Mutating a minibinder against a putative quinol monooxygenase

The starting design was a 75-residue helical minibinder, modelled with its second helix lying across a putative quinol monooxygenase from Actinomycetes. None of these binders was made or assayed, so all structures and binding effects here are predictions.

Target sequence: MTITDTVTDTATTTMTDTEDFLTATLHHDNLQADTDDPNPRPMIAILDAKPGLADAFRERIIELIRAVRQEPGCVTFIGYEARDIPGRFYLYEVYADAAAFAAHLRTDHVHAFISSIPDLSTSGPGSLFQLNEIAIPEAPATWSTQ

Starting binder: PAEIFDRFSNDHVVQLYNMAQALAAYQAARREAAGGRPDEEEDERLFDAQLGNLRRLMPDVDPEVVEEAFRWYMQ

In silico complex, binder last:
């Protein structure tokens, strides 16, 4: 089985893959959006500045970092630049719980950042990855309930 | 300003954001597998189908408001 089997198939197979995606999107834990869930929400954003705009994008990311860290529900928000990929940024983010993440999404500073993306970045929607911690059996998890 | 998001519950805001992110990631993966070329017709079909999913999840929100917010996240 190869990756090409899922892409080069007929329209019938493509429609089946699409229907599987659309169905799965309704059942994914993060897509259930239970904002009563008290578990911390770790996530990582992977963002690329447009050519020549890395400095401008960094300044916008700095503004975002300052604002997000003042949210009562923000546990961690750290920006990184890739050493080997010009203009590539990583944002590691943890919100205290699902309600904190909802509050984060409603802020003016998040809306302003998202609105700046088409002008500054080649990254679009789909650049934020919500994460499940890989815990080890002999030690408490850092961010999960267990 | 995102005053349209005042029309959504907390669960709806997260659902809207998460389902837009999931669609965008899926469209990007399909584009990468196709050598970087977008399939605009399929992208539109996927947008319409996911919007339908969103409207069914939040039937108490005006369907035009749901579309406006979803388009904003998908930009």
């Amino acid at each position: 089985m190869t990756i090409t089997d899922t892409v080069t198939d007929t329209a019938t197979t493509t429609m089946t893959d699409t229907e599987d995606f659309l169905t799965a999107t309704l059942h994914h834990d993060n897509l259930q959006a239970d904002t009563d869930d008290p578990n911390p929400r770790p996530m990582i954003a992977i963002l690329d500045a447009k050519p020549g705009l890395a400095d401008a994008f960094r300044e916008r990311i700095i503004e975002l970092i300052r604002a997000v860290r003042q949210e009562p529900g923000c546990v961690t928000f750290i920006g990184y630049e890739a050493r080997d990929i010009p203009g590539r940024f990583y944002l590691y983010e943890v919100y205290a719980d699902a309600a904190a993440f909802a509050a984060h999404l409603r802020t003016d500073h998040v809306h302003a950042f998202i609105s700046s993306i088409p002008d500054l970045s080649t990254s679009g929607p789909g650049s934020l990855f919500q994460l499940n911690e890989i815990a080890i059996p002999e030690a408490p998890a850092t961010w999960s309930t267990q | 300003p995102a005053e349209i998001f005042d029309r959504f519950s907390n669960d709806h805001v997260v659902q809207l954001y998460n389902m837009a992110q999931a669609l965008a990631a899926y469209q990007a993966a399909r584009r990468e597998a196709a050598g970087g070329r977008p399939d605009e017709e399929e992208d539109e079909r996927l947008f319409d189908a996911q919007l339908g999913n969103l409207r069914r999840l939040m039937p108490d929100v005006d369907p035009e408001v749901v579309e406006e917010a979803f388009r904003w996240y998908m930009q």

On that second helix, binder V13, V14 and Y17 covered a hydrophobic patch formed by target F101, A102, L105 and L128. At its start, binder N10 and the backbones of F5, F8 and S9 hydrogen-bonded to target R106. The third helix lay along target T18 to L26, and the fourth set binder W72 and Y73 against target I114. Each round mutated the incumbent, meaning the best design so far, and was compared with it.

Round 1 tried N18→G/Q21→N, and predicted affinity fell. Glycine removed the hydrogen bond from binder N18 to target Q130, binder residue 21 moved its hydrogen bond from the backbone of target G126 to that of P125, and the binder shifted. Glycine also tends to destabilize helices, which makes it a plausible culprit, though it was not tried alone.

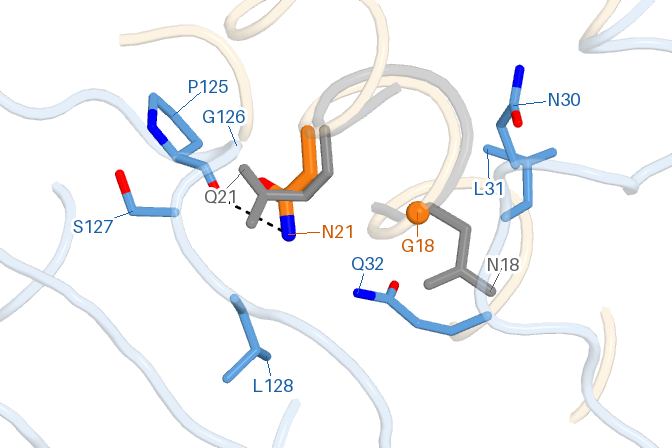
Q21→N and N18→G near target L31, P125 and G126, with old side chains in gray, new ones in orange and target residues in blue. Throughout, dashed lines are the polar contacts of just the one model drawn; the text counts only contacts that most of the models share.

Round 2, N10→T, gave a large predicted loss. The asparagine had rested against target T35 and A102 while hydrogen-bonding to R106; with threonine, the binder could not be placed reliably. A shorter, branched side chain probably cannot reproduce that combination of fit and reach.

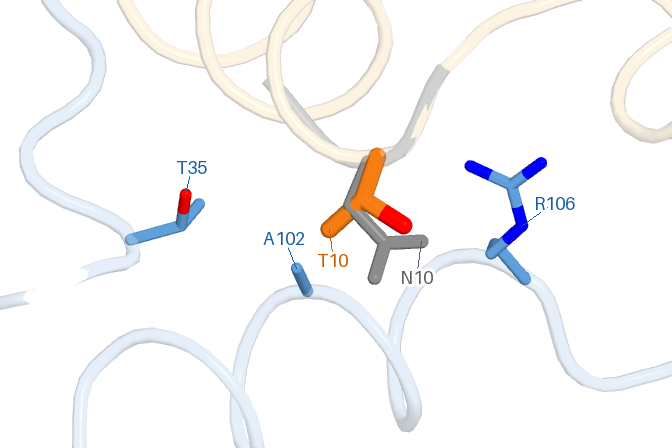
N10→T beside target T35, A102 and R106.

In round 3, Q21→N/A25→K raised predicted affinity sharply. Binder A25 had only grazed target G126, whereas lysine lay against G126 and F129 and hydrogen-bonded to the backbone of L128. Binder N21 kept the glutamine's bond to the target G126 backbone and added one to L128. This stretch of the target offers accessible backbone groups, which likely suit polar side chains of the right length. Neither mutation was isolated, and both were carried forward.

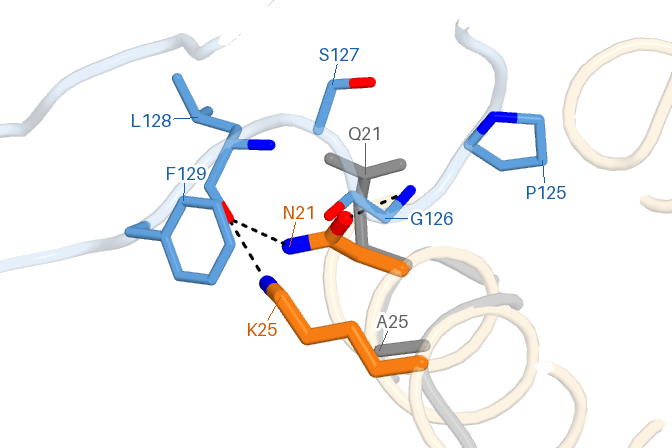
Q21→N and A25→K along target G126, L128 and F129.

Round 4 made M19→F, and predicted affinity hardly moved. Methionine had been in marginal contact with target T25. The ring reached target L26 and D29, but binder N53 lost its hydrogen bond to the target L22 backbone, perhaps cancelling the benefit. The incumbent kept its methionine.

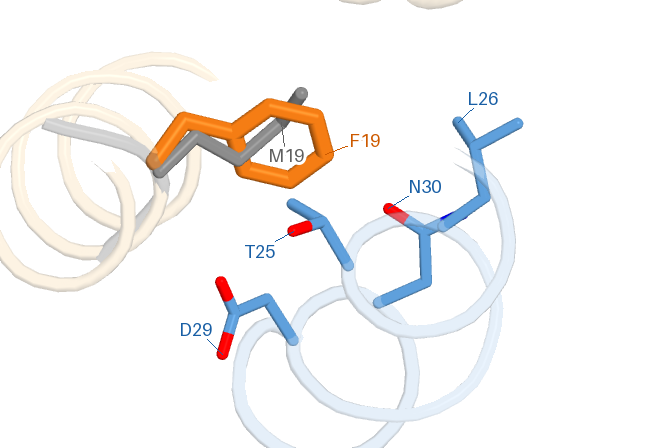
M19→F near target T25, L26 and D29.

Predicted affinity decreased in round 5 only after four mutations were combined, so the set has to be read as a whole: it was F5→Y/F8→Y/N10→D/L46→E.
Both tyrosines preserved the backbone bonds to target R106, and binder D10 formed a salt bridge with it. However, binder E46 gave up the leucine's contact with target T18, and binder A22, L23 and Y26 all came away from target F21. The lost packing may have outweighed the new charge pair.

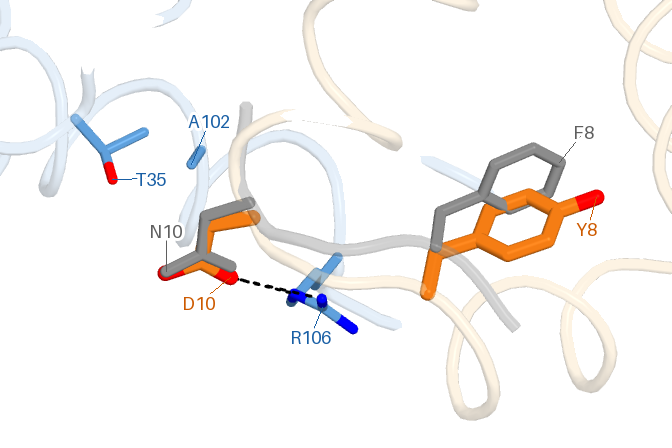
N10→D and F8→Y with target T35, A102 and R106.

Round 6 introduced I4→L, a predicted gain that was carried forward. Neither side chain made a steady contact with the target, so the interface does not explain it. Leucine favors helices more than isoleucine does and may have steadied the first helix.

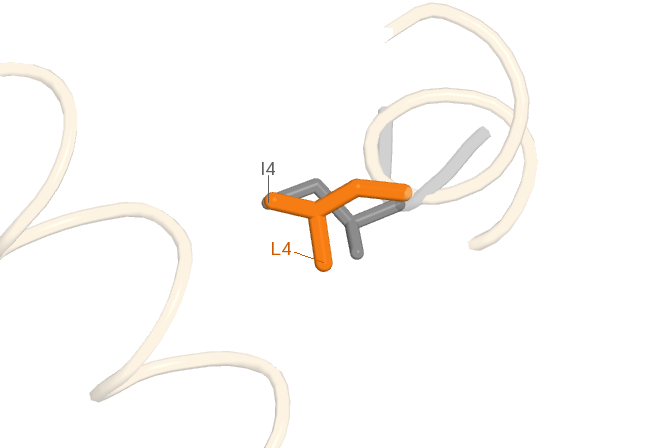
I4→L, with no target residue near enough to be drawn.

With F5→Y/F8→L/Q15→R/E42→V in round 7, predicted affinity dropped steeply. The backbone bonds to target R106 survived, and binder V42 found target T14. Binder R15 still touched target A33 but lacked the hydrogen bond that Q15 made to target N30. These modest changes do not readily account for so large a loss.

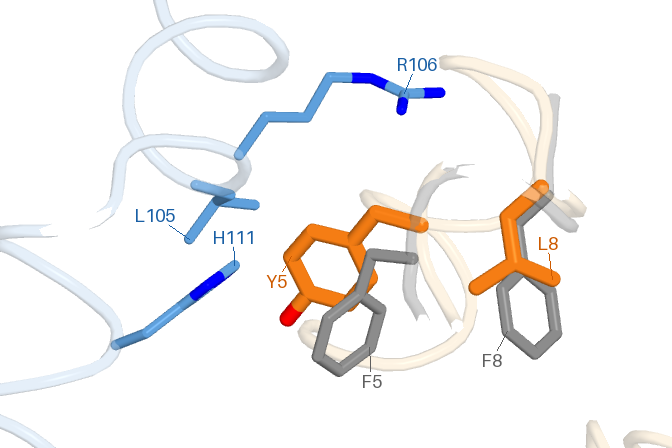
F5→Y and F8→L near target L105, R106 and H111.

Round 8 combined P1→H/A24→V/N53→Y/W72→Y and was expected to hurt binding badly. Binder Y72 gained hydrogen bonds to target H111, while binder Y53 traded packing against target L26 for a bond to Q32. Elsewhere, binder N21 lost its bond to the target G126 backbone, and binder A22 and A49 left target F21 and L22, respectively. Added bulk at binder positions 24 or 53 may have disturbed the neighboring fit.

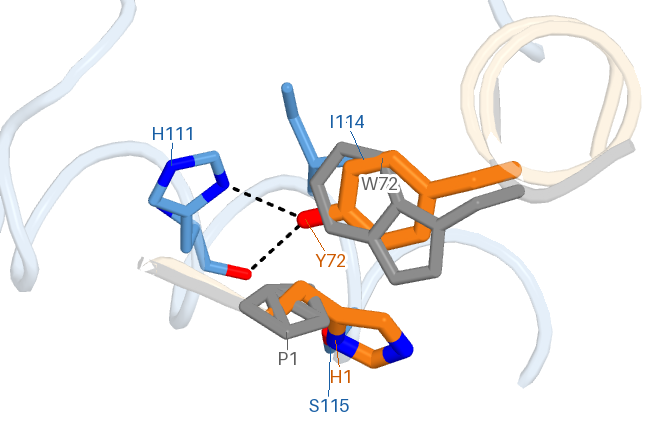
W72→Y and P1→H beside target H111, I114 and S115.

Round 9, A2→N/S9→W/V14→W/E42→V, produced a large predicted loss and no dependable binding arrangement. Binder V14 had nestled among target A33, F101 and A102, and the backbone of binder S9 had bonded to target R106. Tryptophan could be too large for either site, but the effects cannot be separated.

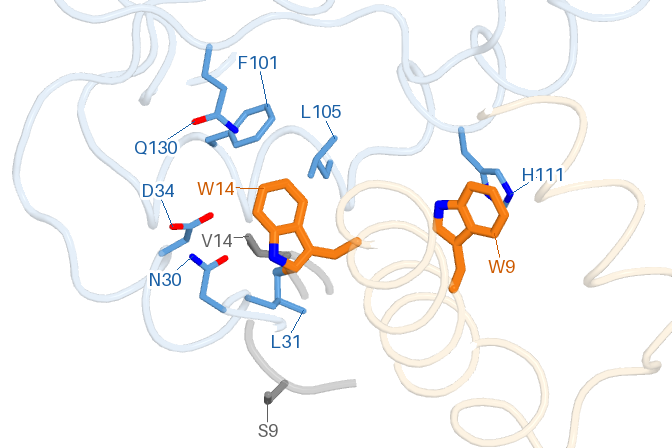
V14→W and S9→W with target L31, F101, L105 and H111.

Round 10 changed only N21→Y, and predicted affinity fell a long way. In the incumbent, the asparagine hydrogen-bonded to the backbones of target G126, S127 and L128. Tyrosine merely leaned on target G126; binder K25 also lost its bond to target L128, and binder V14 left target F101. A compact amide appears to fit this backbone much better than a ring does.

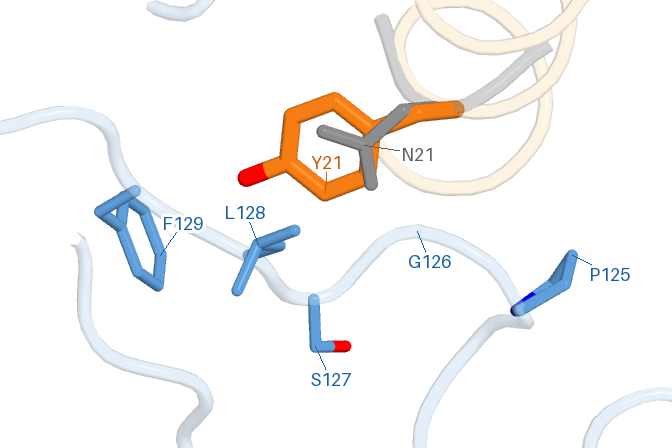
N21→Y alongside target G126, S127 and L128.

In round 11, D6→E/N18→E/A20→I/A22→L greatly decreased predicted affinity. Binder E18 kept the bond to target Q130 and added a salt bridge to R41, while binder I20 and L22 gained packing against target P125 and H28, respectively. Yet binder V14 lost target F101, and binder N21 lost its bond to the target S127 backbone. The new contacts may have come at the expense of more valuable ones.

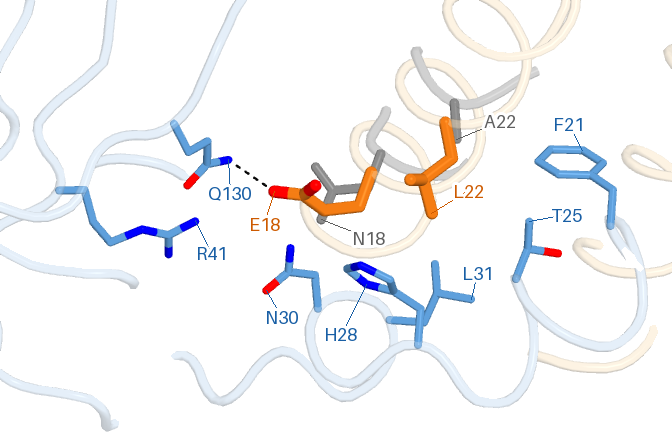
N18→E and A22→L near target F21, H28, R41 and Q130.

Round 12 paired A2→Y/Y17→L, for a heavy predicted loss. Binder Y2 gained packing against target H111. Binder L17 still touched target F101 and L105 but no longer reached L128 as the tyrosine had. Losing that reach is a reasonable suspect, although the other mutation cannot be excluded.

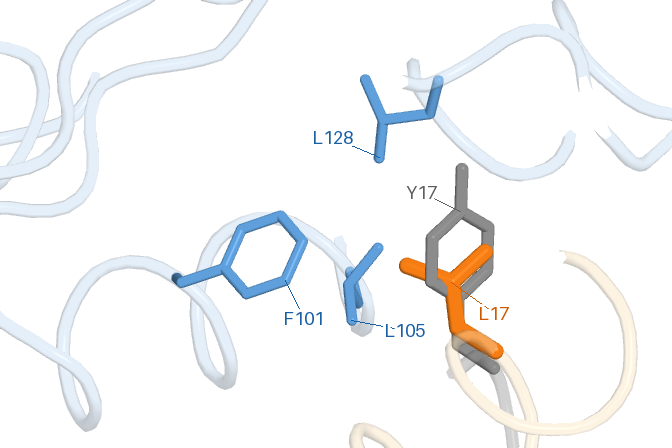
Y17→L facing target F101, L105 and L128.

Round 13 tried N10→G/M19→R/N21→D/E42→R, and predicted affinity plunged. No trustworthy placement emerged, so the new contacts are unknown. Glycine removed the binder side chain that held target R106, and aspartate lacks the amide hydrogens that binder N21 could donate to the target backbone. Either might have contributed.

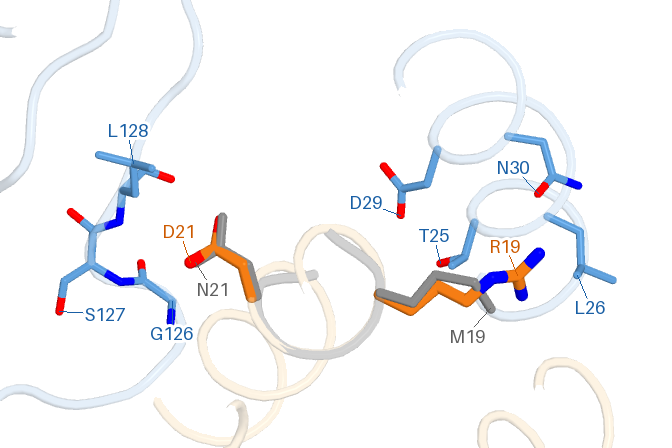
N21→D and M19→R, with the variant overlaid on the earlier design's pose, near target T25, D29, G126 and L128.

Round 14, R45→N/W72→Y, left predicted affinity about level and was not adopted. Binder position 45 had no stable target contact either way. Binder Y72 kept the tryptophan's packing against target H111 and I114 and added hydrogen bonds to H111, suggesting that either ring can serve.

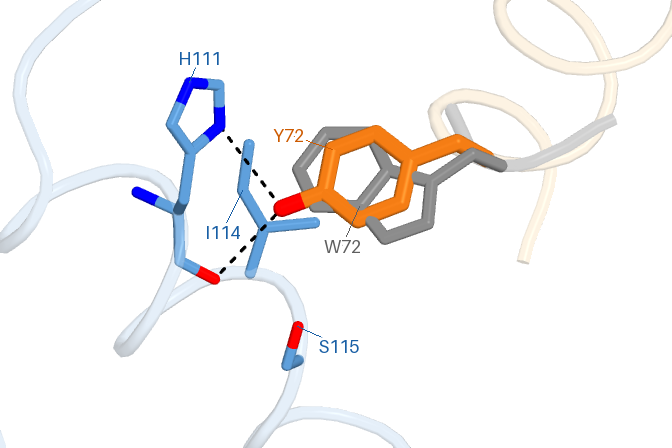
W72→Y next to target H111, I114 and S115.

Round 15 brought E3→S/Y17→H/M19→F/Y73→W, and predicted affinity increased. Binder H17 let go of target F101 but held L105 and L128. Binder F19 lay against target T25, L26 and L31, where methionine had touched T25 and D29, and binder W73 reached target L105 as well as I114. Binder S3 stayed off the interface. Broader hydrophobic coverage may explain the gain, though M19→F alone had been neutral in an earlier background. All four were carried forward.

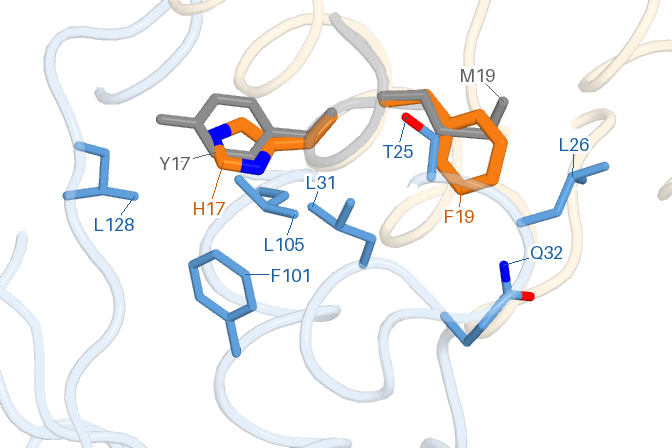
Y17→H and M19→F among target T25, L26, L31, L105 and L128.

In round 16, S9→W/Q75→M led to a large predicted loss. Binder W9 settled against target H111, and binder M75 lost the glutamine's contact with target I114. The binder shifted, its residues 5, 8 and 9 all lost their backbone bonds to target R106, and binder N10 left target T35. The bulky ring probably pulled this loop out of position, although it was not tried alone.

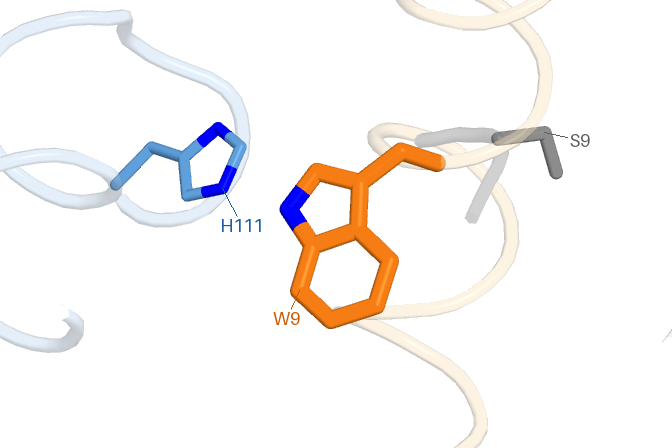
S9→W near target H111, with the old binder overlaid on the new pose.

Round 17 made H17→F/N18→S, with essentially no change in predicted affinity, so the incumbent stayed. Binder F17 regained target F101 while keeping L105 and L128. Binder S18 touched target D29 but gave up the asparagine's hydrogen bonds to target Q130 and the N30 backbone. Better packing may have offset the lost bonds.

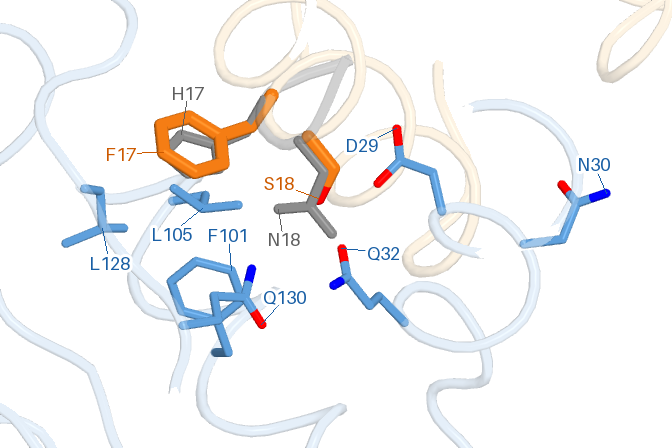
H17→F and N18→S with target D29, N30, F101, L128 and Q130.

The best design was therefore the one from round 15, carrying E3→S/I4→L/Y17→H/M19→F/Q21→N/A25→K/Y73→W. Its predicted affinity was far above that of the start, and its interface was modelled with confidence.

Final binder: PASLFDRFSNDHVVQLHNFANALAKYQAARREAAGGRPDEEEDERLFDAQLGNLRRLMPDVDPEVVEEAFRWWMQ

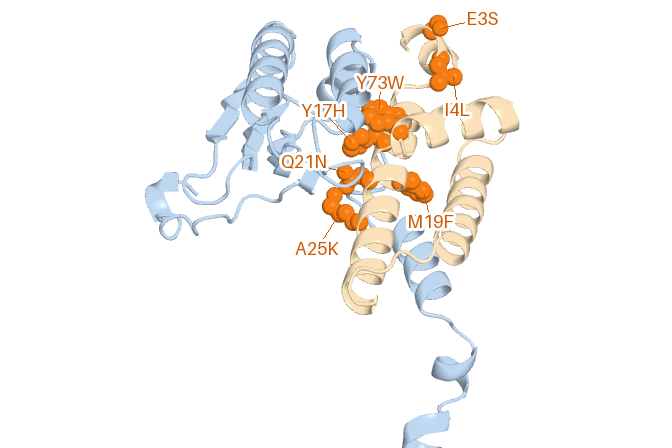
The whole final complex, with the target in pale blue, the binder in pale orange and side chains that differ from the start as orange spheres.

Against this target, the predictions favor a polar anchor at each end of the binder's second helix. At one end, binder N10 and the backbones of residues 5, 8 and 9 hold target R106, and every variant that replaced N10 did worse. At the other, a compact N21 and a long K25 hydrogen-bond to the target backbone around G126 to L128.

Between the anchors, the predictions favor small hydrophobic side chains at binder positions 13 and 14, and a ring at 17 that spans target L105 and L128. Binder N18 supplies hydrogen bonds, though serine was tolerated alongside F17. On the flanks, the favored designs keep binder A22, L23 and Y26 against target F21, and aromatic residues at binder 72 and 73 against target I114.

The clearest things to avoid are threonine at binder position 10 and tyrosine at 21. Tryptophan at 9 or 14, leucine at 17 and glycine at 18 are also suspect, though they were seen only in combinations. New salt bridges brought no net predicted gain in variants that also lost existing packing.